# Side-chain swaps in a minibinder against a flavin reductase-like protein

The target was a flavin reductase-like domain-containing protein from Pseudomonadota, possibly one domain of it: MEIDFEAITEYQRYKLMASLIVPRPIALVTTLGADGTVNAAPFSMFNMLGEEPPIVMLSVNRLADGALKDTAVNIAREREFVVHLADEPIAQKMHRCGERFAPNVSELEEVGFTALVSTRVKPPRIAEAPVAFECELWETLQTSSRHIFIGKVLMLHARDELIDPESWRVRLQHYFPVGRFGASDYVTTRDRFEL

The starting design was an 82-residue minibinder: GKKVENFNPLEMKAYNDFKKEFNKTLDELRATGKKYTLLEVQEEAGKAQLLVADKYFTGDTYDAMFKFDDAADKKIEEYMSQ

Modelled complex:
């Protein structure tokens, strides 16, 4: 089957790409609003891009009217954000961060996450997440539908059992982040194999 | 995909609002007197899906649009058969 992307809609392109380019890692992102409210929202257009400098990308789609989402507004203004990875115990709470609450309501507090002070950046981190990366904005790319943020990683927080401090190896037998699969599904990472 | 019978109250509210919003869109298209292609009507459906998804959800709201696909497809089929 061959599909000409100029012969299908923007949403049809998204459906094909997002369903085929899987598993997708998920960033649960915290940012600060102008009034100090902590925003939390999940994004699955996210990945590591490099190590020197240590950078990640986060692609945030625009609202239907072309305006920026709260996360994008906050990153553009504050130039700081925290990326969390989620495992199975927090997946439901992370999913609920994708529900819209009132503008002055923190998703983090509403879903029952515990805020912890970050070391290098102003947005707090989520205590319950197994992994948090404190990021500062490095670069922004724009398309008609997205702001693509490149974040430089300044600090890693990880549960004590996840990292061997003598080798800096991740103990993968203790680390089972969830991913997105297609549009609606989450997958576990428990079933792995070697080549 | 999550089936409509398993939607929580917020998802059901969004689903019903989408049906209302897209009916309004289709009525506006009929009022122009123009004959629209399938692709053009599908584009309008996607706009209505995103508009409603943004109203009720945050984060990757394109993923939330999938909740409306069956209703959108049914309404498009009905419109194109007029």
């Amino acid at each position: 089957m061959e599909i000409d992307f100029e012969a299908i809609t923007e949403y049809q392109r998204y459906k094909l790409m997002a369903s085929l380019i899987v598993p997708r890692p998920i960033a649960l992102v915290t940012t600060l609003g102008a009034d100090g409210t902590v925003n939390a929202a999940p994004f699955s257009m996210f990945n590591m891009l490099g190590e020197e400098p240590p950078i990640v990308m986060l692609s945030v789609n625009r609202l239907a009217d072309g305006a920026l989402k709260d996360t994008a507004v906050n990153i553009a203004r504050e130039r700081e954000f925290v990326v969390h990875l989620a495992d199975e115990p927090i997946a439901q709470k992370m999913h609920r961060c994708g529900e819209r609450f009132a503008p002055n309501v923190s998703e983090l507090e509403e879903v029952g996450f515990t805020a912890l002070v970050s070391t290098r950046v102003k947005p707090p981190r989520i205590a319950e997440a197994p992994v948090a990366f404190e990021c500062e904005l490095w670069e922004t790319l724009q398309t008609s539908s997205r702001h693509i943020f490149i974040g430089k990683v300044l600090m890693l927080h990880a549960r004590d059992e996840l990292i061997d401090p003598e080798s800096w190896r991740v103990r993968l037998q203790h680390y089972f982040p969830v991913g997105r699969f297609g549009a609606s599904d989450y997958v576990t990472t428990r079933d792995r194999f070697e080549l | 995909g999550k089936k409509v019978e398993n939607f929580n109250p917020l998802e059901m509210k969004a689903y019903n609002d989408f049906k209302k919003e897209f009916n309004k869109t289709l009525d506006e298209l009929r009022a122009t007197g123009k004959k629209y292609t399938l692709l053009e009507v599908q584009e309008e459906a996607g706009k209505a899906q995103l508009l409603v998804a943004d109203k009720y959800f945050t984060g990757d709201t394109y993923d939330a649009m999938f909740k409306f696909d069956d209703a959108a497809d049914k309404k498009i089929e009905e419109y194109m058969s007029q």

The site combined a helical stretch of the target around Tyr11, Tyr14 and Lys15 with neighbouring strands and loops bearing Arg24, Ser44, Ala64, Arg100 and Arg180. The binder faced it mainly with its second and third helices and the loop between them. All structures were predicted, and every verdict on binding came from computing how their interfaces rated, not from experiment.

Each step altered the incumbent, the best design up to that point, and was compared with it. Swapped residues always belonged to the binder, and the partners they touched to the target.

## The second helix and the connecting loop

The first step was Glu43Thr/Phe57Glu. Glu43, in the second helix, had rested on target Thr9, and the backbone of loop residue Phe57 had hydrogen-bonded to target Arg100. The variant came out far behind in the prediction, with no reliable placement on the target. Replacing an aromatic ring with a charge may have unsettled the loop, although either swap could have been responsible.

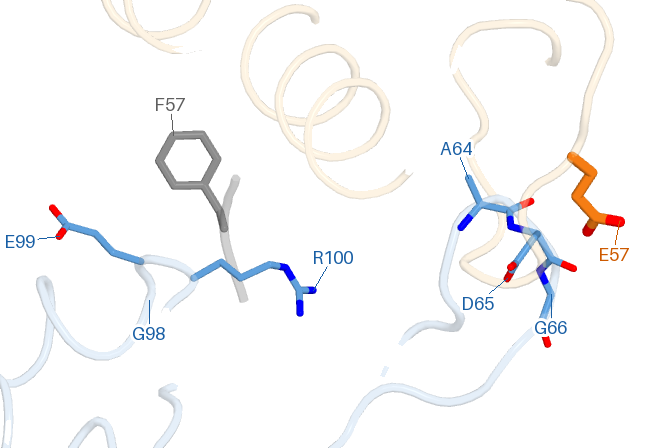
Phe57Glu, laid onto the earlier design's pose near target Gly98, Glu99 and Arg100, with the old side chain gray, the new one orange and target residues blue. Only one of the repeated predictions is pictured each time, with dashes for its possible hydrogen bonds; the text counts only contacts that most of the models share.

Gly59Ala/Phe66Lys changed a loop glycine whose backbone bonded to target Lys69, and a third-helix ring lying against target Tyr11, Tyr14, Lys15 and Ala183. It was predicted to diminish binding sharply, and the binding mode became uncertain. Lysine probably replaced the ring's broad nonpolar surface poorly, while alanine may have restricted the turn.

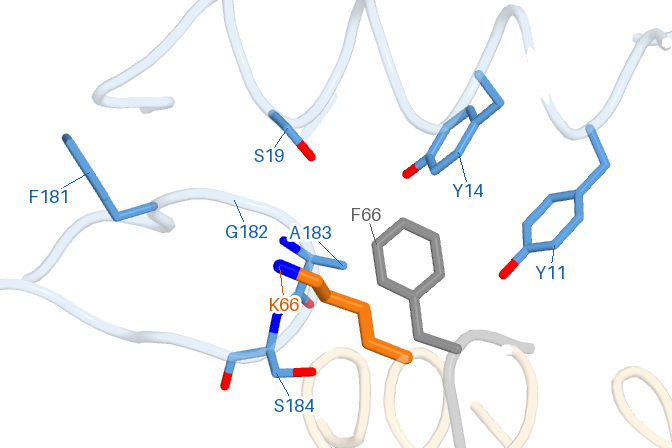
Phe66Lys, laid onto the earlier design's pose beside target Tyr11, Tyr14 and Ala183.

Asn23Asp/Gln49Met/Phe57Tyr combined a first-helix position lacking steady contact, a glutamine resting on target Tyr11, and the loop residue bonded to target Arg100. This design was a better predicted binder and became the incumbent. Met49 still lay on Tyr11, whereas Tyr57 only grazed target Gly98, Glu99 and Arg100. Binder Thr58 shifted its packing from Arg100 to Gly98, and some loop-region hydrogen bonds disappeared. Methionine may have suited the aromatic surface better than an amide, but its contribution was not isolated.

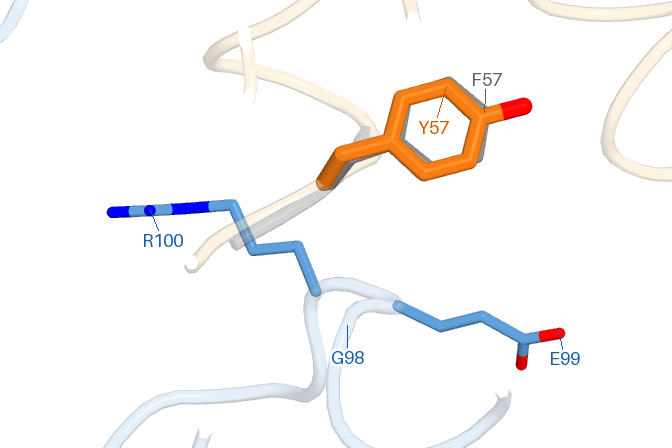
Phe57Tyr beside target Gly98, Glu99 and Arg100.

In Leu39Lys/Ala71Ile, the second-helix leucine had touched target Ile8 and Thr9, while the third-helix alanine had no regular partner. The pair came out ahead in the prediction and was carried forward. Lys39 kept those contacts, added target Ala7 and hydrogen-bonded to the backbone of target Glu6, despite the nearby positive charge of target Arg13. Binder Asp60 lost a backbone bond to target Pro42. Lysine's long stem and polar tip plausibly fitted this edge, though Ile71, still without steady contact, could have helped the binder's own packing.

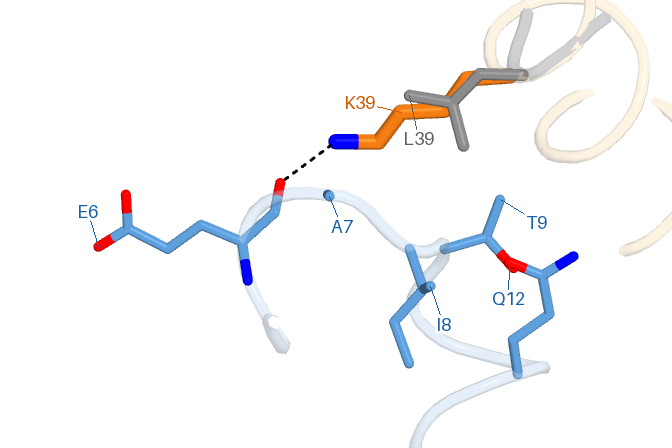
Leu39Lys alongside target Glu6, Ala7, Ile8 and Thr9.

## Both sides of the turn into the third helix

Asp54Gln/Asp63Glu/Met65Leu came next. Asp54 had touched target Leu63 and bonded to target Ala64 and Arg100. Asp63 had formed salt bridges with target Arg24 and Arg180 and a hydrogen bond with target Tyr14, while Met65 had lain on target Tyr11. The result was a much poorer predicted binder. Glu63 retained the salt bridges but exchanged the Tyr14 bond for one to target Ser44. Gln54 lost the Arg100 bond, and backbone bonds from binder positions 65 and 66 to Tyr11 vanished. Preserving charge at position 63 apparently did not guarantee the surrounding geometry.

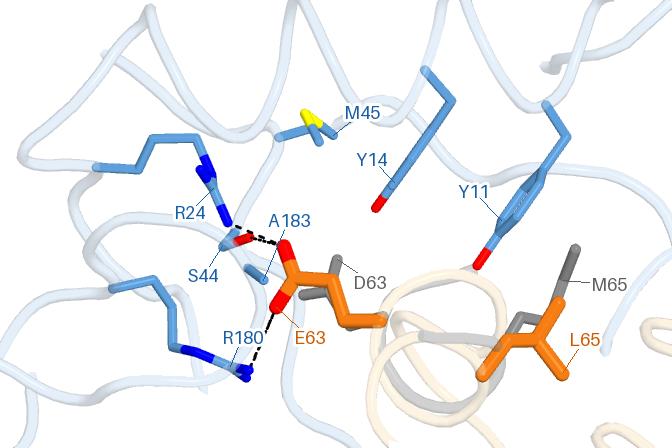
Asp63Glu and Met65Leu among target Tyr11, Tyr14, Arg24, Ser44 and Arg180.

Tyr56Thr/Met65Ile replaced a residue paired backbone to backbone with target Arg100 and, again, the methionine on target Tyr11. Predicted binding fell steeply, and no trustworthy complex emerged. Both new side chains branch close to the backbone, which may have strained their helices.

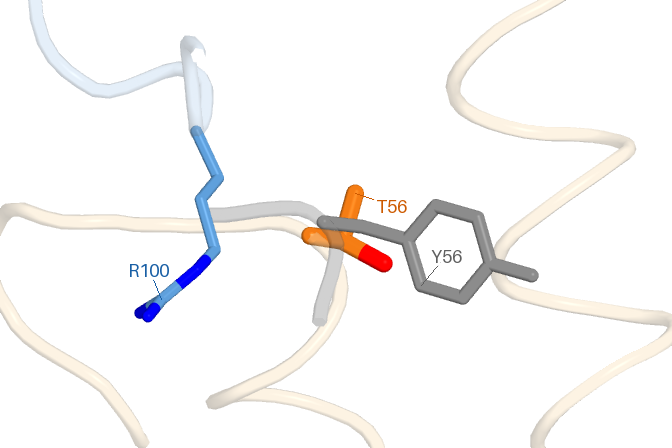
Tyr56Thr near target Arg100.

Met49Lys/Leu50Lys/Asp54Glu altered second-helix residues touching target Tyr11, Ala64 and the Leu63–Ala64 loop, respectively. It finished well behind in the prediction. Local contacts largely survived, and Lys50 even added a bond to the backbone of target Arg62. However, binder Thr61 lost its hydrogen bonds to target Asn61 and Lys69, and binder Asp60 stopped packing against target Ser44. The new charged side chains may have shifted the turn out of place.

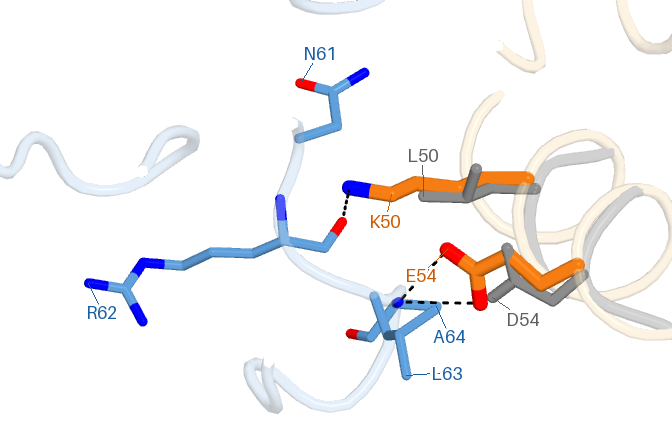
Asp54Glu and Leu50Lys beside target Arg62, Leu63 and Ala64.

Leu10His/Gln42Leu/Asp63Leu changed a first-helix contact with target Glu99, a hydrogen bond to target Gln12, and the aspartate bridging the target arginines. These swaps were predicted to diminish binding greatly. His10 still met Glu99, but Leu42 hardly reached Gln12, and Leu63 lay against target Tyr14 and Arg180 without the former polar bonds. Leaving the arginines without a countercharge was a likely cost.

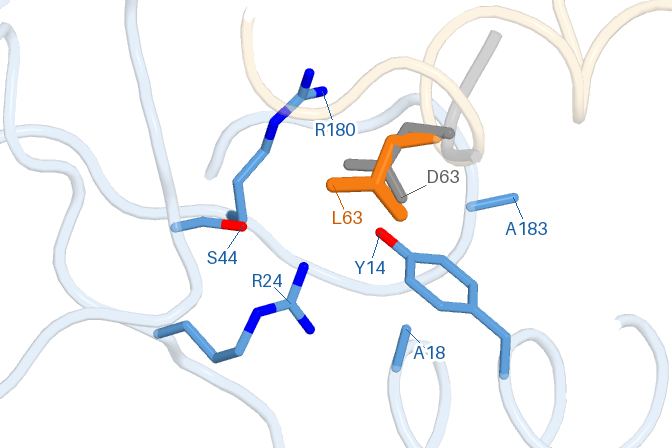
Asp63Leu among target Tyr14, Arg24 and Arg180.

Leu50Met/Asp60Leu/Thr61Glu followed. Leu50 had rested on target Ala64, Asp60 had hydrogen-bonded to target Ser44, and Thr61 to target Asn61 and Lys69. The prediction put this variant far behind and could not position it with confidence. The short polar side chains at the turn probably made bonds that nonpolar leucine and longer glutamate could not reproduce.

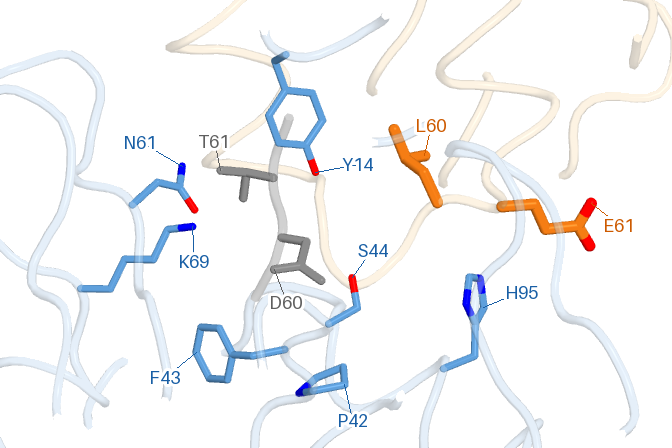
Asp60Leu and Thr61Glu, laid onto the earlier design's pose near target Ser44, Asn61 and Lys69.

Tyr56Arg/Asp63Glu revisited the backbone partner of target Arg100 and the aspartate between target Arg24 and Arg180. It was a far poorer predicted binder, lacking a dependable docked arrangement. Repulsion between Arg56 and Arg100 was conceivable, as was a misfit of the longer acid.

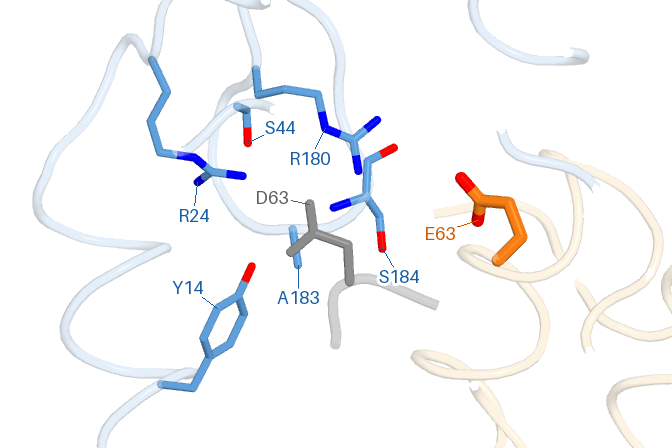
Asp63Glu, laid onto the earlier design's pose near target Tyr14, Arg24 and Arg180.

## The third helix and the target's tyrosines

In Leu10Lys/Ala31Lys/Tyr62Phe/Phe66Glu, Leu10 had touched target Glu99 and Ala31 had no steady partner. Tyr62 had bonded to target Glu10 and, like Phe66, packed against target Tyr11 and Tyr14. The combination was predicted to diminish binding substantially. Lys10 gained a salt bridge with Glu99 and Phe62 stayed on the tyrosines, but Glu66 left them, contacting only target Ala183 and Ser184. Binder Thr61 also lost its bonds. The new salt bridge seemingly could not offset these losses.

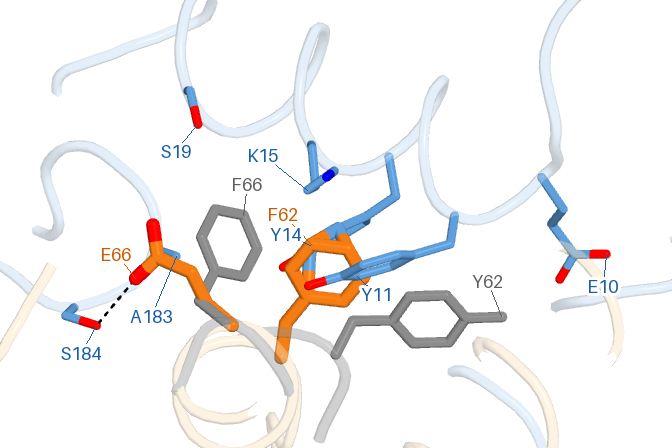
Tyr62Phe and Phe66Glu near target Tyr11, Tyr14, Ala183 and Ser184.

Tyr56Phe/Tyr57Leu/Asp63Glu altered both tyrosines near target Arg100 and the aspartate salt-bridged to target Arg24 and Arg180. It trailed far behind in the prediction, without a credible binding mode. Glu63 had now appeared in heavy losses with different companions, which suggested, without proving, that its extra length was unwelcome.

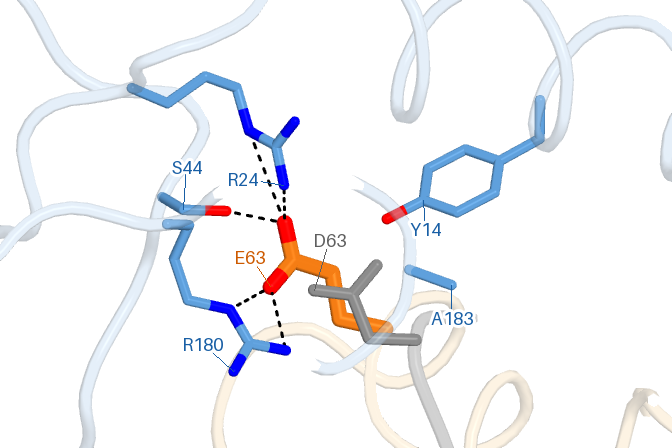
Asp63Glu near target Tyr14, Arg24 and Arg180.

Lys39Phe/Leu51Glu/Asp63Asn/Phe66Trp changed the residues meeting target Glu6, Ala64, the arginine pair and the tyrosine pair, respectively. The outcome was a much poorer predicted binder whose placement remained unresolved. Asparagine removed the charge at position 63 and tryptophan may have crowded position 66, but the swaps could not be separated.

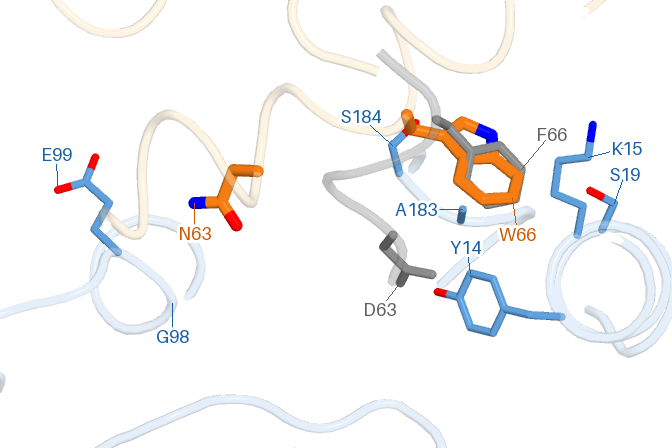
Phe66Trp and Asp63Asn near target Tyr14, Lys15 and Ala183.

Of the residues changed in Asn16Asp/Tyr62Met/Lys75Leu/Glu77Lys, only Tyr62 had steady partners: target Glu10, Tyr11, Tyr14 and Asn61. The set was predicted to boost binding and became the incumbent. Met62 retained only the packing on the tyrosines, and the other new residues stayed off the interface. The contacts alone did not explain the gain, which might have reflected methionine's flexibility or changes within the binder.

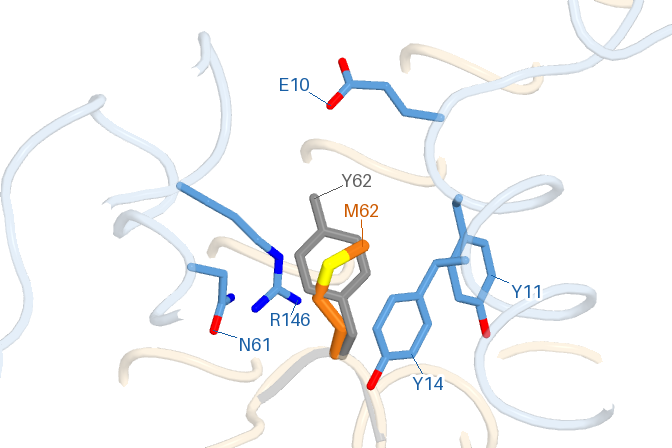
Tyr62Met beside target Glu10, Tyr11, Tyr14 and Asn61.

## The polar centre and its flanks

Asp54Leu/Asp60Phe/Met62Leu/Asp63Gln replaced aspartates bonded to target Ala64, Ser44 and the arginine pair, along with the methionine on the target tyrosines. It came out far behind in the prediction, with no convincing orientation. The removal of so much short, acidic chemistry probably dismantled the polar network.

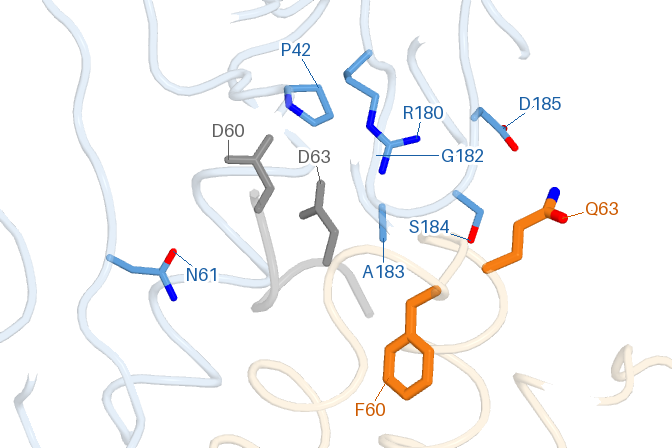
Asp60Phe and Asp63Gln, laid onto the earlier design's pose near target Pro42, Asn61 and Arg180.

In Lys39Asn/Leu51Val/Asp69Pro, Lys39 had bonded to target Glu6 and Leu51 had touched target Ala64. Asp69 had hydrogen-bonded to target Tyr11 and formed a salt bridge with target Lys15. Predicted binding was greatly diminished. Asn39 moved to target Thr9 and Gln12, Val51 kept its contact, and Pro69 had no steady partner. Proline probably also distorted the third helix, since binder residues 62, 63 and 66 each lost an interaction with the target tyrosines.

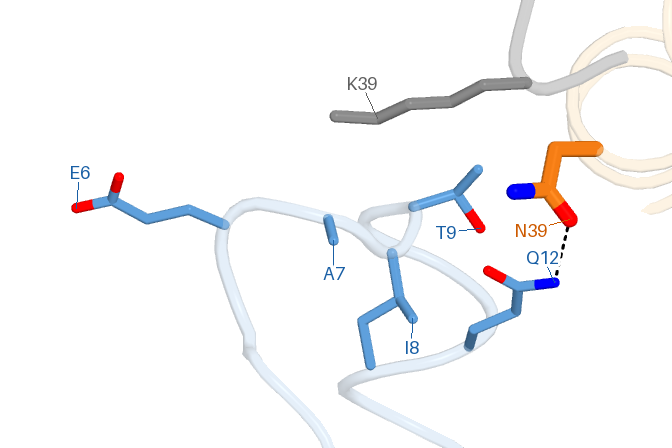
Lys39Asn beside target Glu6, Thr9 and Gln12.

Leu10His/Lys39Arg/Gly59Trp changed the contacts with target Glu99, Glu6 and Lys69, respectively. This was a far poorer predicted binder, and its position on the target was doubtful. Together with the earlier alanine variant, it hinted that position 59 needed glycine's small size or backbone freedom.

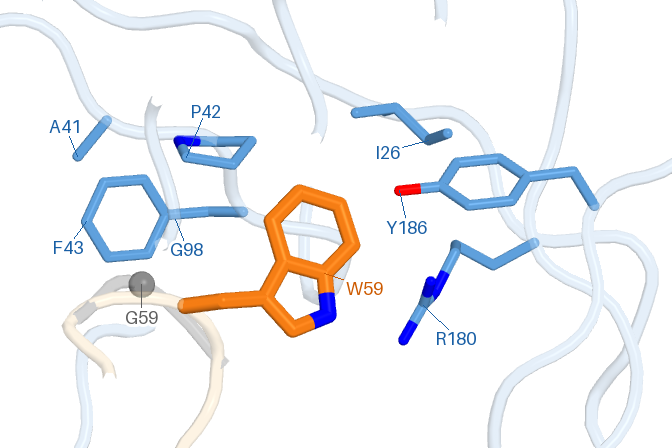
Gly59Trp near target Pro42, Phe43, Gly98 and Arg180.

Leu50Asn/Met62Tyr replaced the leucine on target Ala64 and returned tyrosine to the position facing target Tyr11 and Tyr14. It came out behind in the prediction, though less severely than the other rejected variants. Tyr62 recovered its bond to target Glu10, and Asn50 still touched Ala64. The salt bridge to target Arg180 passed from binder Asp63 to Asp60, and binder Met65 lost its backbone bond to Tyr11. This fitted a preference for Met62, but a polar residue against Ala64 could equally have been the cost.

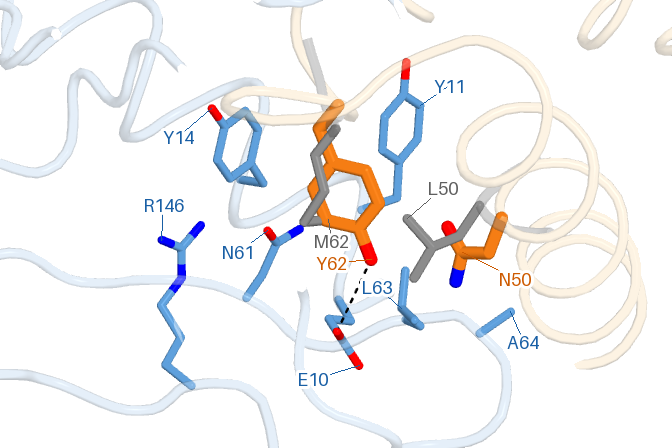
Met62Tyr and Leu50Asn near target Glu10, Tyr11, Tyr14 and Ala64.

## The interface as a whole

The best design carried Asn16Asp/Asn23Asp/Leu39Lys/Gln49Met/Phe57Tyr/Tyr62Met/Ala71Ile/Lys75Leu/Glu77Lys. It was a far better predicted binder than the start, with a confidently modelled interface.

Its sequence was: GKKVENFNPLEMKAYDDFKKEFDKTLDELRATGKKYTLKEVQEEAGKAMLLVADKYYTGDTMDAMFKFDDIADKLIKEYMSQ

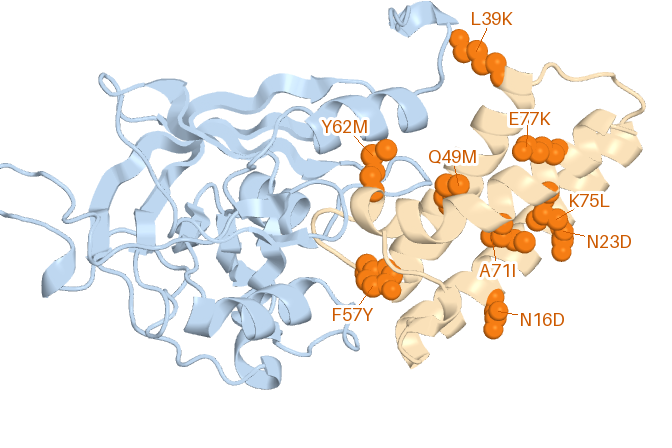
The final complex, with the target pale blue, the binder pale orange and side chains differing from the start as orange spheres.

Because swaps always came in groups, preferences at single positions remained inferences. The predictions favored a compact polar centre: binder Asp63 against target Arg24, Arg180 and Tyr14, Asp60 at target Ser44, and Thr61 at target Asn61 and Lys69, preceded by Gly59. Around target Tyr11 and Tyr14 they favored nonpolar cover from binder Met49, Met62, Met65 and Phe66, with Asp69 pairing with target Lys15. On the flanks they favored binder Leu50, Leu51 and Asp54 at target Ala64, Tyr56 and an aromatic residue 57 near target Arg100, and Lys39 reaching the backbone of target Glu6.

The predictions disfavored designs that lengthened or neutralized the central aspartates, enlarged Gly59, put charge at positions 49, 50 or 66, or placed proline in the third helix. New bonds at the margins did not rescue designs in which the polar centre or the cover on the tyrosines had been disturbed.